User: What surface of the target does this antibody Fv cover? The target is dTDP-4-dehydrorhamnose 3,5-epimerase from Gammaproteobacteria.

Target: MSSEKIIDNEKGNIRHIVKASSTAFTTFGEAYFTEINFNERKGWKKHLKMTLNLITCYGEVLFYFVHPQSGEIFKIMISSKNNIRLTVRPGIWFCFEGVGISSNLVLNIASIAHDPSESENRPLDFYFGEQE

Starting Fv: VH: QVQLVQSGAEVKKPGASVKVSCKAFGYTFTSSRIHWVRQAPGQGLEWVGWILPRTGNTKYAQKFQGRVTMTRDTSISTAYMELSRLRSDDTAVYYCARIVAGYRSLQGGVWGQGTMVTVSS VL: DIQMTQSPSSVSASVGDRVTIACRASQDIYLFLNWYQQRPGKAPQLLIYATSRLQSGVPSRFSGSGSGTDFTLTINSLQPEDFATYYCQQTASNPLTFGGGTKLEIK

Predicted complex (target, then binder):
């Protein structure tokens, strides 16, 4: 498997997310919001088919990704202030954590509709040690 | 009380190797990365790498790639760092440590007492 | 690699003074910044992790602030045991890197 993360930045009064012409965009399956409370984590999750395009609509959300070969954990904070769009390709383990002390909201623009047969889960302590 | 206890001081000649041990107490050894950091006399701190005891996976700073090997023995809760082809500028105190790398810390960051490695001709 | 720049490299102060130490990262490290205290001949000790979270047992006169690339350690009402060298460290990406240190000396 050769999936890798892609990070884009946009600025302005209008917050651009993704265009059909973007190399990060493959197809449209569904879009949904996910909330994450302060100090809560969701994951670990891997999709075998879905390409995710994630953005933090408001608050601050910390995303964690596991490198498929090395096992190294990469971190990136996406906030309403930095307008970064994350593209998660199929096969990457990821989780996310609420850092904003009030509401934190993530938008996923997904390449396929929800299909539980193509996703996998692992408990948080699978990749996190006591010091992460 | 979480504690990391290191092996004693070593004096080596250029070209030799040194292996420093770090024994963990007071926590589940497999639950945290062990980092290695060195400090030359009168100088700052320099990260050497880490080992994840659960899997044995390692990450090394580029300047040590090819000369450092980190291992562990989970049956005795001990991590090891071996540095080969020693030269005089490897003279330093070598620390093992649990380093808090996120927003959360169970039982905090803890450092070993340090192991002085002296490389002299 | 992320470079960490600490200033000042040394500072002289008296017991009871307030001291501020600055740390700057060469790129965005969000809040992944630790502060350490090192007394002569001893291992470093964690004071603050994640920019502003005090390690258990650290006195409340120590505080940290900042985000992104600019960070500050503040020590209110210096005590005799606070005269040491202080290091910042980023934990955002490998290789982990440290500031050059700030030596806090008695005036």
């Amino acid at each position: 498997m050769s999936s890798e993360k892609i990070i884009d930045n946009e600025k302005g009064n209008i917050r651009h997310i993704v265009k059909a012409s973007s190399t990060a965009f493959t197809t449209f399956g569904e879009a949904y919001f996910t909330e994450i409370n302060f100090n809560e984590r969701k994951g670990w999750k891997k999709h075998l088919k879905m390409t995710l395009n994630l953005i933090t609509c408001y608050g601050e959300v910390l995303f964690y990704f596991v490198h498929p070969q090395s096992g190294e954990i990469f971190k990136i904070m996406i906030s309403s202030k930095n307008n970064i769009r994350l593209t998660v390709r199929p096969g990457i383990w990821f989780c996310f954590e609420g850092v904003g002390i009030s509401s934190n909201l993530v938008l996923n623009i997904a390449s396929i509709a929800h299909d539980p047969s193509e996703s996998e889960n692992r408990p948080l302590d699978f990749y996190f040690g006591e010091q992460e | 009380q979480v504690q990391l206890v290191q092996s004693g001081a070593e004096v080596k000649k250029p070209g030799a190797s040194v292996k420093v041990s770090c024994k963990a107490f007071g926590y589940t050894f497999t639950s945290s990365r062990i980092h290695w950091v060195r400090q030359a006399p009168g100088q700052g701190l320099e990260w050497v790498g880490w080992i994840l005891p659960r899997t044995g996976n390692t990450k090394y700073a580029q300047k040590f790639q090819g000369r450092v090997t980190m291992t562990r023995d989970t049956s005795i809760s001990t991590a090891y760092m071996e540095l080969s082809r020693l030269r005089s500028d490897d003279t330093a105190v070598y620390y093992c440590a649990r380093i808090v790398a996120g927003y959360r810390s169970l039982q905090g960051g803890v450092w070993g007492q340090g192991t002085m490695v002296t490389v002299s001709s | 690699d992320i470079q960490m720049t600490q200033s000042p490299s040394s500072v002289s102060a008296s017991v009871g003074d307030r001291v501020t130490i600055a740390c700057r990262a060469s790129q965005d490290i969000y809040l992944f910044l630790n502060w350490y205290q090192q007394r002569p001949g001893k291992a470093p000790q964690l004071l603050i992790y994640a920019t502003s979270r005090l390690q258990s047992g650290v006195p409340s006169r120590f505080s940290g602030s900042g985000s992104g690339t600019d960070f500050t350690l503040t020590i209110n009402s210096l005590q005799p045991e606070d005269f040491a060298t202080y290091y910042c460290q980023q934990t955002a990406s490998n290789p982990l890197t440290f500031g050059g240190g700030t030596k806090l000396e008695i005036k």

Advisor: The site spans several strands, their neighboring loops and the C-terminal tail, mixing charged and hydrophobic side chains. The starting Fv cannot be placed on it reliably. Structures and outcomes are computed rather than measured, each effect reflecting how a predicted interface is rated. Numbering is sequential along each chain, and binder residues are marked VH or VL.

User: What does VH A101T do in round 1?

Advisor: The modelled interface improves with VH A101T, which becomes the reference, the best design so far. The Fv now adopts a defined pose. In CDR-H3, the backbone of VH T101 hydrogen-bonds to target K75 and the backbone of target Q131. Its hydroxyl, which alanine lacks, also bonds to that backbone and may help pin the tail.

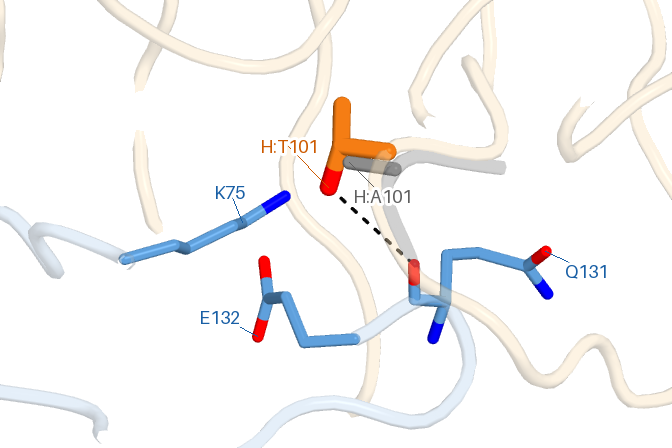
VH A101T near target K75, Q131 and E132, with the old side chain gray, the new one orange and target residues blue. Throughout, dashed lines are the polar contacts of just the one model drawn; a bond that most other predictions lack is treated as absent in the text.

User: How about VH R104K/VL Y30R in round 2?

Advisor: This pair is predicted to impair binding severely. In the reference, VH R104 forms a salt bridge with target E97, bonds to the backbone of target N39 and rests against the like-charged target R41. VL Y30, in CDR-L1, lies on target I76 and M77. The variant has no reliable pose. Arginine may suit that hydrophobic patch poorly, but this round cannot separate the mutations.

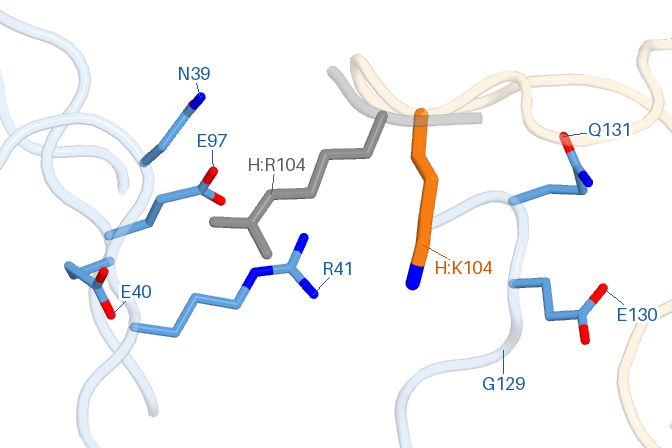
VH R104K laid onto the reference pose, with target N39, R41, E97 and E130.

User: Round 3 is VH S31R/T101Q. What happens?

Advisor: The modelled interface deteriorates. VH S31, in CDR-H1, holds target E130 through backbone and side-chain hydrogen bonds, while VH T101 holds target K75 and Q131. Both replacements are longer, but the variant's placement is too uncertain to show what they touch.

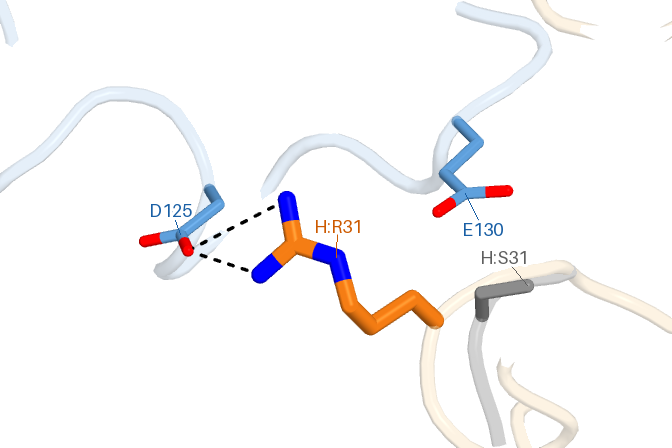
VH S31R with target D125 and E130.

User: And VH T101F/G108Y in round 4?

Advisor: These mutations are predicted to impair binding greatly, and no dependable pose emerges. Phenylalanine removes the hydroxyl of VH T101, and tyrosine adds a ring where VH G108 only grazes target Q131. CDR-H3 may lack room for such bulk.

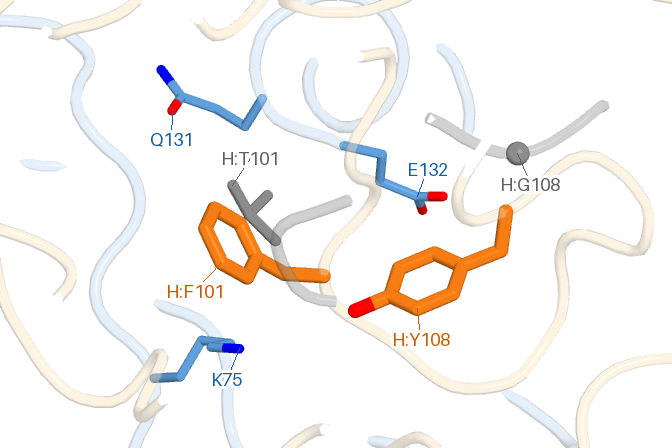
VH T101F/G108Y with target K75, Q131 and E132.

User: What about VH T101Q alone in round 5?

Advisor: The modelled interface deteriorates sharply. Without the threonine that bonds to target K75 and Q131, the Fv has no clear placement. Glutamine can also form hydrogen bonds, so polarity alone seems insufficient. Threonine's short reach probably matters.

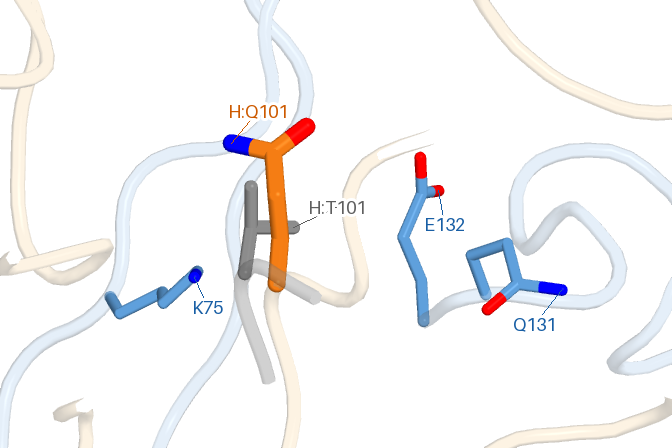
VH T101Q with target K75, Q131 and E132.

User: How does VH S31L/VL A92L fare in round 6?

Advisor: It is predicted to improve binding, and both mutations join the reference. VH L31 gives up serine's side-chain hydrogen bond to target E130 but keeps the backbone bond and packing. In CDR-L3, VL L92 packs against target K75, which alanine hardly reaches. Covering the nonpolar stem of that lysine may help, though neither leucine is tested alone.

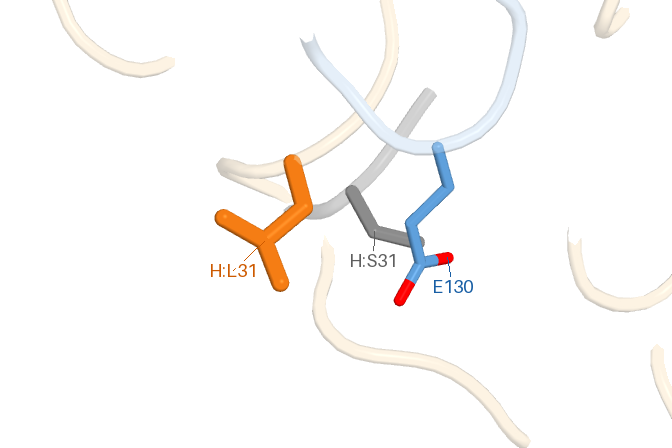
VH S31L with target E130.

User: What comes of VH G102H/VL L92Q in round 7?

Advisor: The modelled interface deteriorates badly. In the reference, VH G102 bonds backbone to backbone with target Q131, and VL L92 leans on target K75. The variant cannot be positioned with confidence. Histidine could crowd the paired backbones, and glutamine could weaken the nonpolar packing.

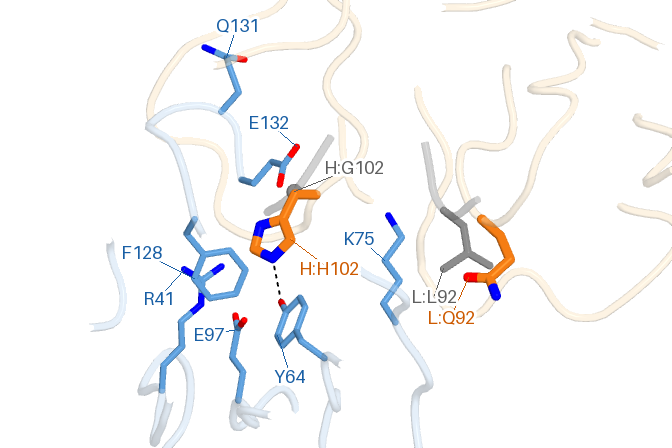
VH G102H/VL L92Q with target R41, K75, F128 and Q131.

User: And round 8, VH L52F/L106A?

Advisor: The modelled interface improves, making this the reference. In CDR-H2, VH F52 reaches target G129, whereas leucine makes no lasting contact. VH L106A gives up packing on target E130 and backbone bonds to target E130 and Q131.

Elsewhere, VH R33 gains packing on target E132 and a bond to the backbone of target Y127, and VH R54 bonds to the backbone of target D125. VH R104 loses its salt bridge to target E97. The new hold on the tail may outweigh these losses, but each mutation's share is unknown.

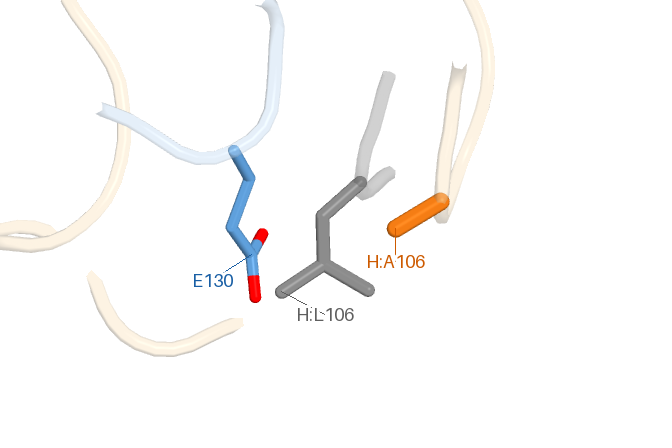
VH L106A with target E130.

User: Round 9 brings VH Y103N/VL F32D. What is the effect?

Advisor: The pair is predicted to impair binding strongly. VH Y103 covers target L62, M77 and V99, while asparagine merely brushes target N39 and E97. VL F32 sits against target L62 and K75, and aspartate trades that for a salt bridge to the lysine. VH R104 also regains its bridge to target E97. These charge pairs apparently cannot replace the aromatic packing.

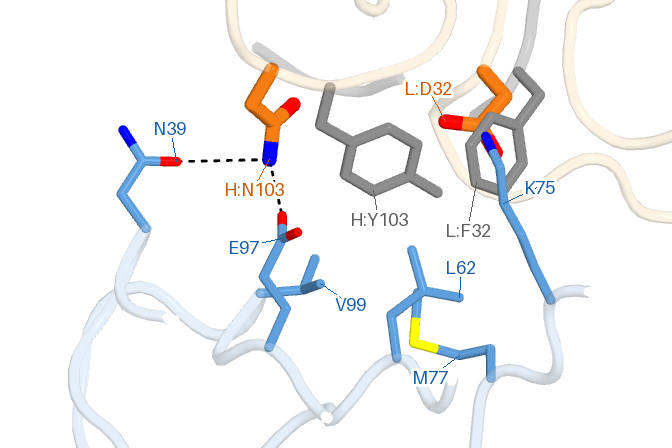
VH Y103N/VL F32D with target L62, K75, M77 and V99.

User: What about VH F52N/VL F32E in round 10?

Advisor: Here the modelled interface deteriorates steeply, leaving no trustworthy pose. Polar side chains replace the VH ring on target G129 and the VL ring on target L62 and K75, so lost packing is a plausible cause.

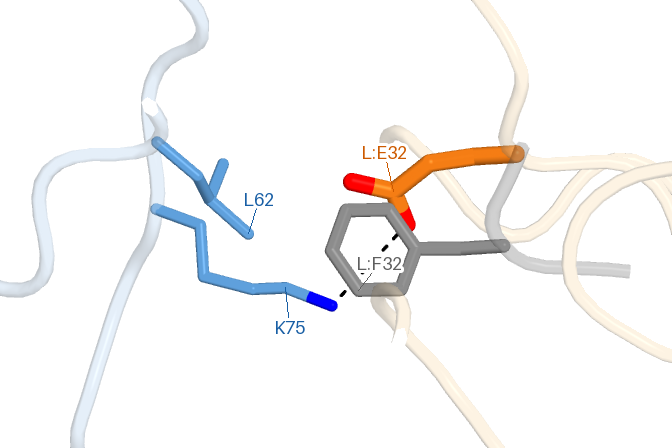
VL F32E with target L62 and K75.

User: How does round 11, VH T101D/Y103V, turn out?

Advisor: It is predicted to impair binding heavily. VH D101 keeps the backbone bond to target K75 but loses those to target Q131, and its negative charge lies near target E130. VH V103 only skims target L62, Y64 and E97. VH R33 lets go of target Y127 and E132, although VH R104 recovers its bridge to target E97. Repulsion and poorer hydrophobic coverage may both contribute.

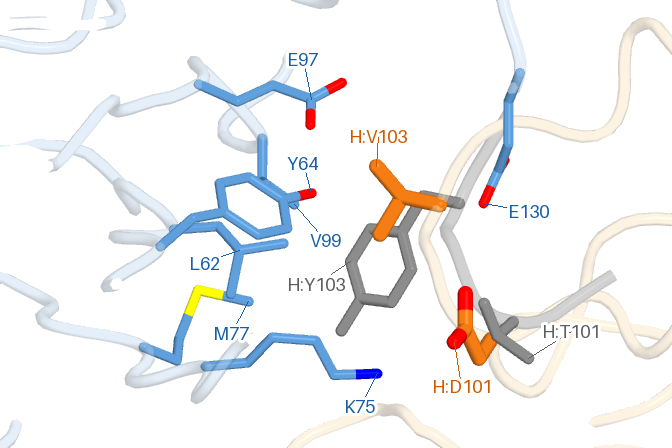
VH T101D/Y103V with target L62, K75, M77, V99 and E130.

User: And VH S32Q/G102Q in round 12?

Advisor: The modelled interface deteriorates greatly. At VH position 32, either residue touches the tail only lightly. VH Q102 bonds to target R41 and packs against target F128, but glycine's backbone bond to target Q131 is gone. VH L31 picks up target G129 as VH F52 loses it, VH R33 releases target E132, and VL N94 gains packing on target E72. This suggests that the tail shifts into a less favorable arrangement.

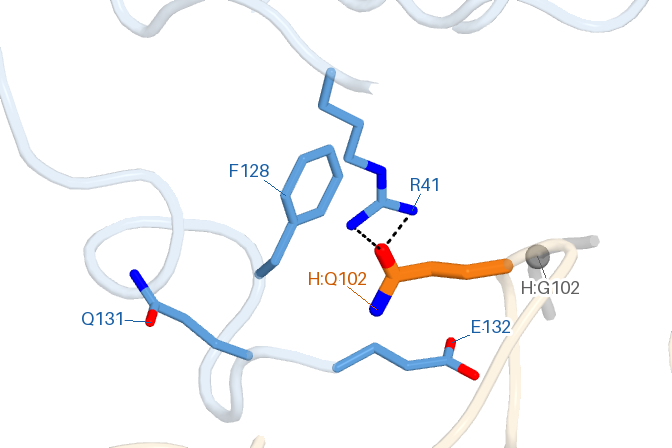
VH G102Q with target R41, F128, Q131 and E132.

User: What does VH A106Y do in round 13?

Advisor: Predicted binding is essentially unchanged, so the reference keeps alanine. Where alanine has no persistent contact, tyrosine packs against target E130 and bonds through its backbone to target Q131. The bridge from VH R104 to target E97 also returns. The contacts do not explain why no gain follows.

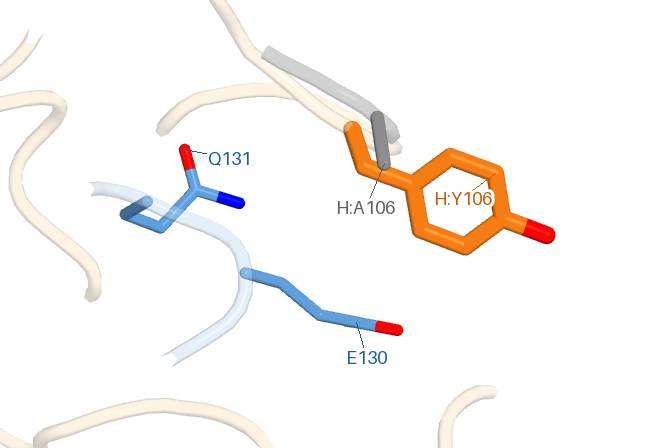
VH A106Y with target E130 and Q131.

User: And VH R104K alone in round 14's place, after VH T101D/VL F32G? Take that pair first.

Advisor: VH T101D/VL F32G, round 14, is predicted to impair binding severely. The pose becomes uncertain with the loss of both the threonine that bonds to target Q131 and the ring on target L62 and K75. Either loss could be responsible.

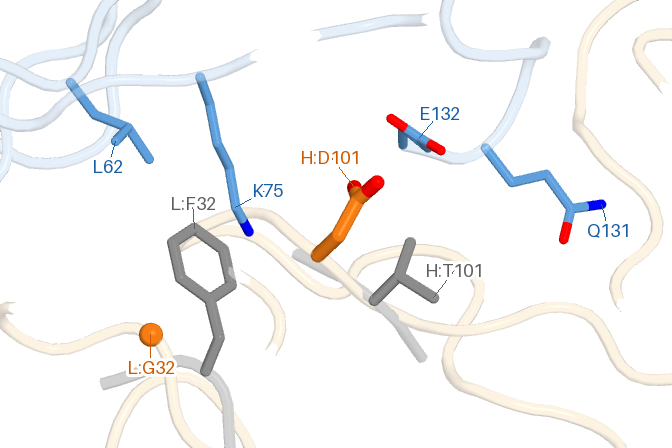
VH T101D/VL F32G with target L62, K75, Q131 and E132.

User: What does VH R104K do in round 15?

Advisor: The modelled interface holds about level, and the reference keeps arginine. VH R104 rests against the like-charged target R41, whereas lysine just grazes target N39, E130 and Q131. This points toward VL Y30R as the problem in round 2, though only tentatively, since that earlier reference also has the salt bridge to target E97 to lose.

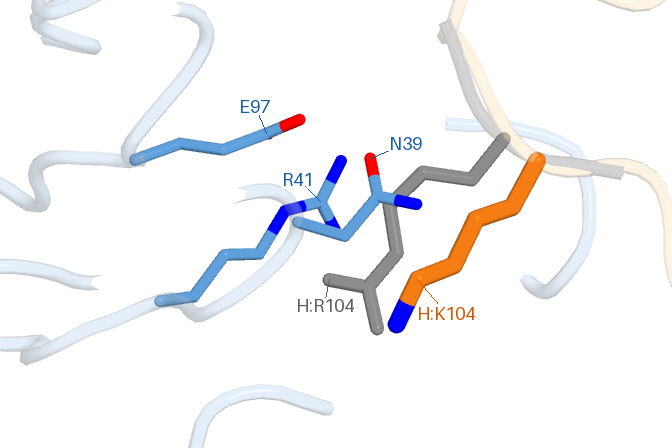
VH R104K with target N39, R41 and E97.

User: Which design ranks highest overall?

Advisor: The round 8 variant, carrying VH S31L/L52F/A101T/L106A and VL A92L. Its modelled interface is far better than the starting one and is predicted with moderate confidence.

Final Fv: VH: QVQLVQSGAEVKKPGASVKVSCKAFGYTFTLSRIHWVRQAPGQGLEWVGWIFPRTGNTKYAQKFQGRVTMTRDTSISTAYMELSRLRSDDTAVYYCARIVTGYRSAQGGVWGQGTMVTVSS VL: DIQMTQSPSSVSASVGDRVTIACRASQDIYLFLNWYQQRPGKAPQLLIYATSRLQSGVPSRFSGSGSGTDFTLTINSLQPEDFATYYCQQTLSNPLTFGGGTKLEIK

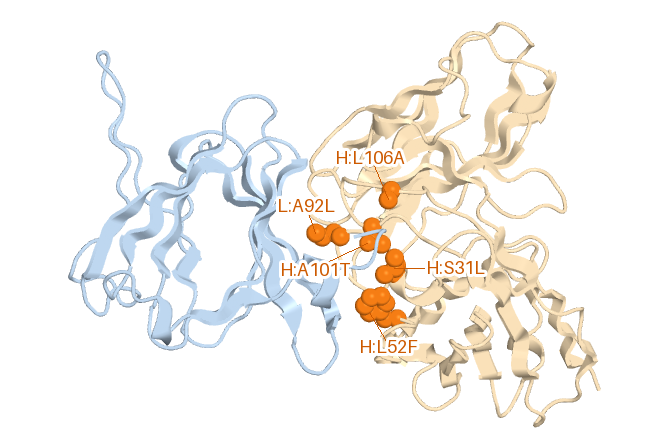
The whole final complex, with the target pale blue, the binder pale orange and side chains that differ from the start as orange spheres.

User: What does this target want from a binder?

Advisor: The predictions favor a short hydroxyl side chain and a glycine, VH T101 and G102, pairing with the backbone of target Q131. They also favor aromatics at VH 103, VL 30 and VL 32 over target L62, I76, M77 and V99. Of these, only VH 101 is varied alone.

Around that core, the best model has leucines at VH 31 and VL 92 and a ring at VH 52. Basic VH R33 and K59 pair with target E132 and E72 respectively, and VH R54 bonds to the tail's backbone. VH 104 tolerates lysine and VH 106 tolerates tyrosine.

The predictions disfavor variants with longer or acidic side chains at VH 101, added bulk at VH 102, or small or polar replacements for the aromatics, even when a new salt bridge forms.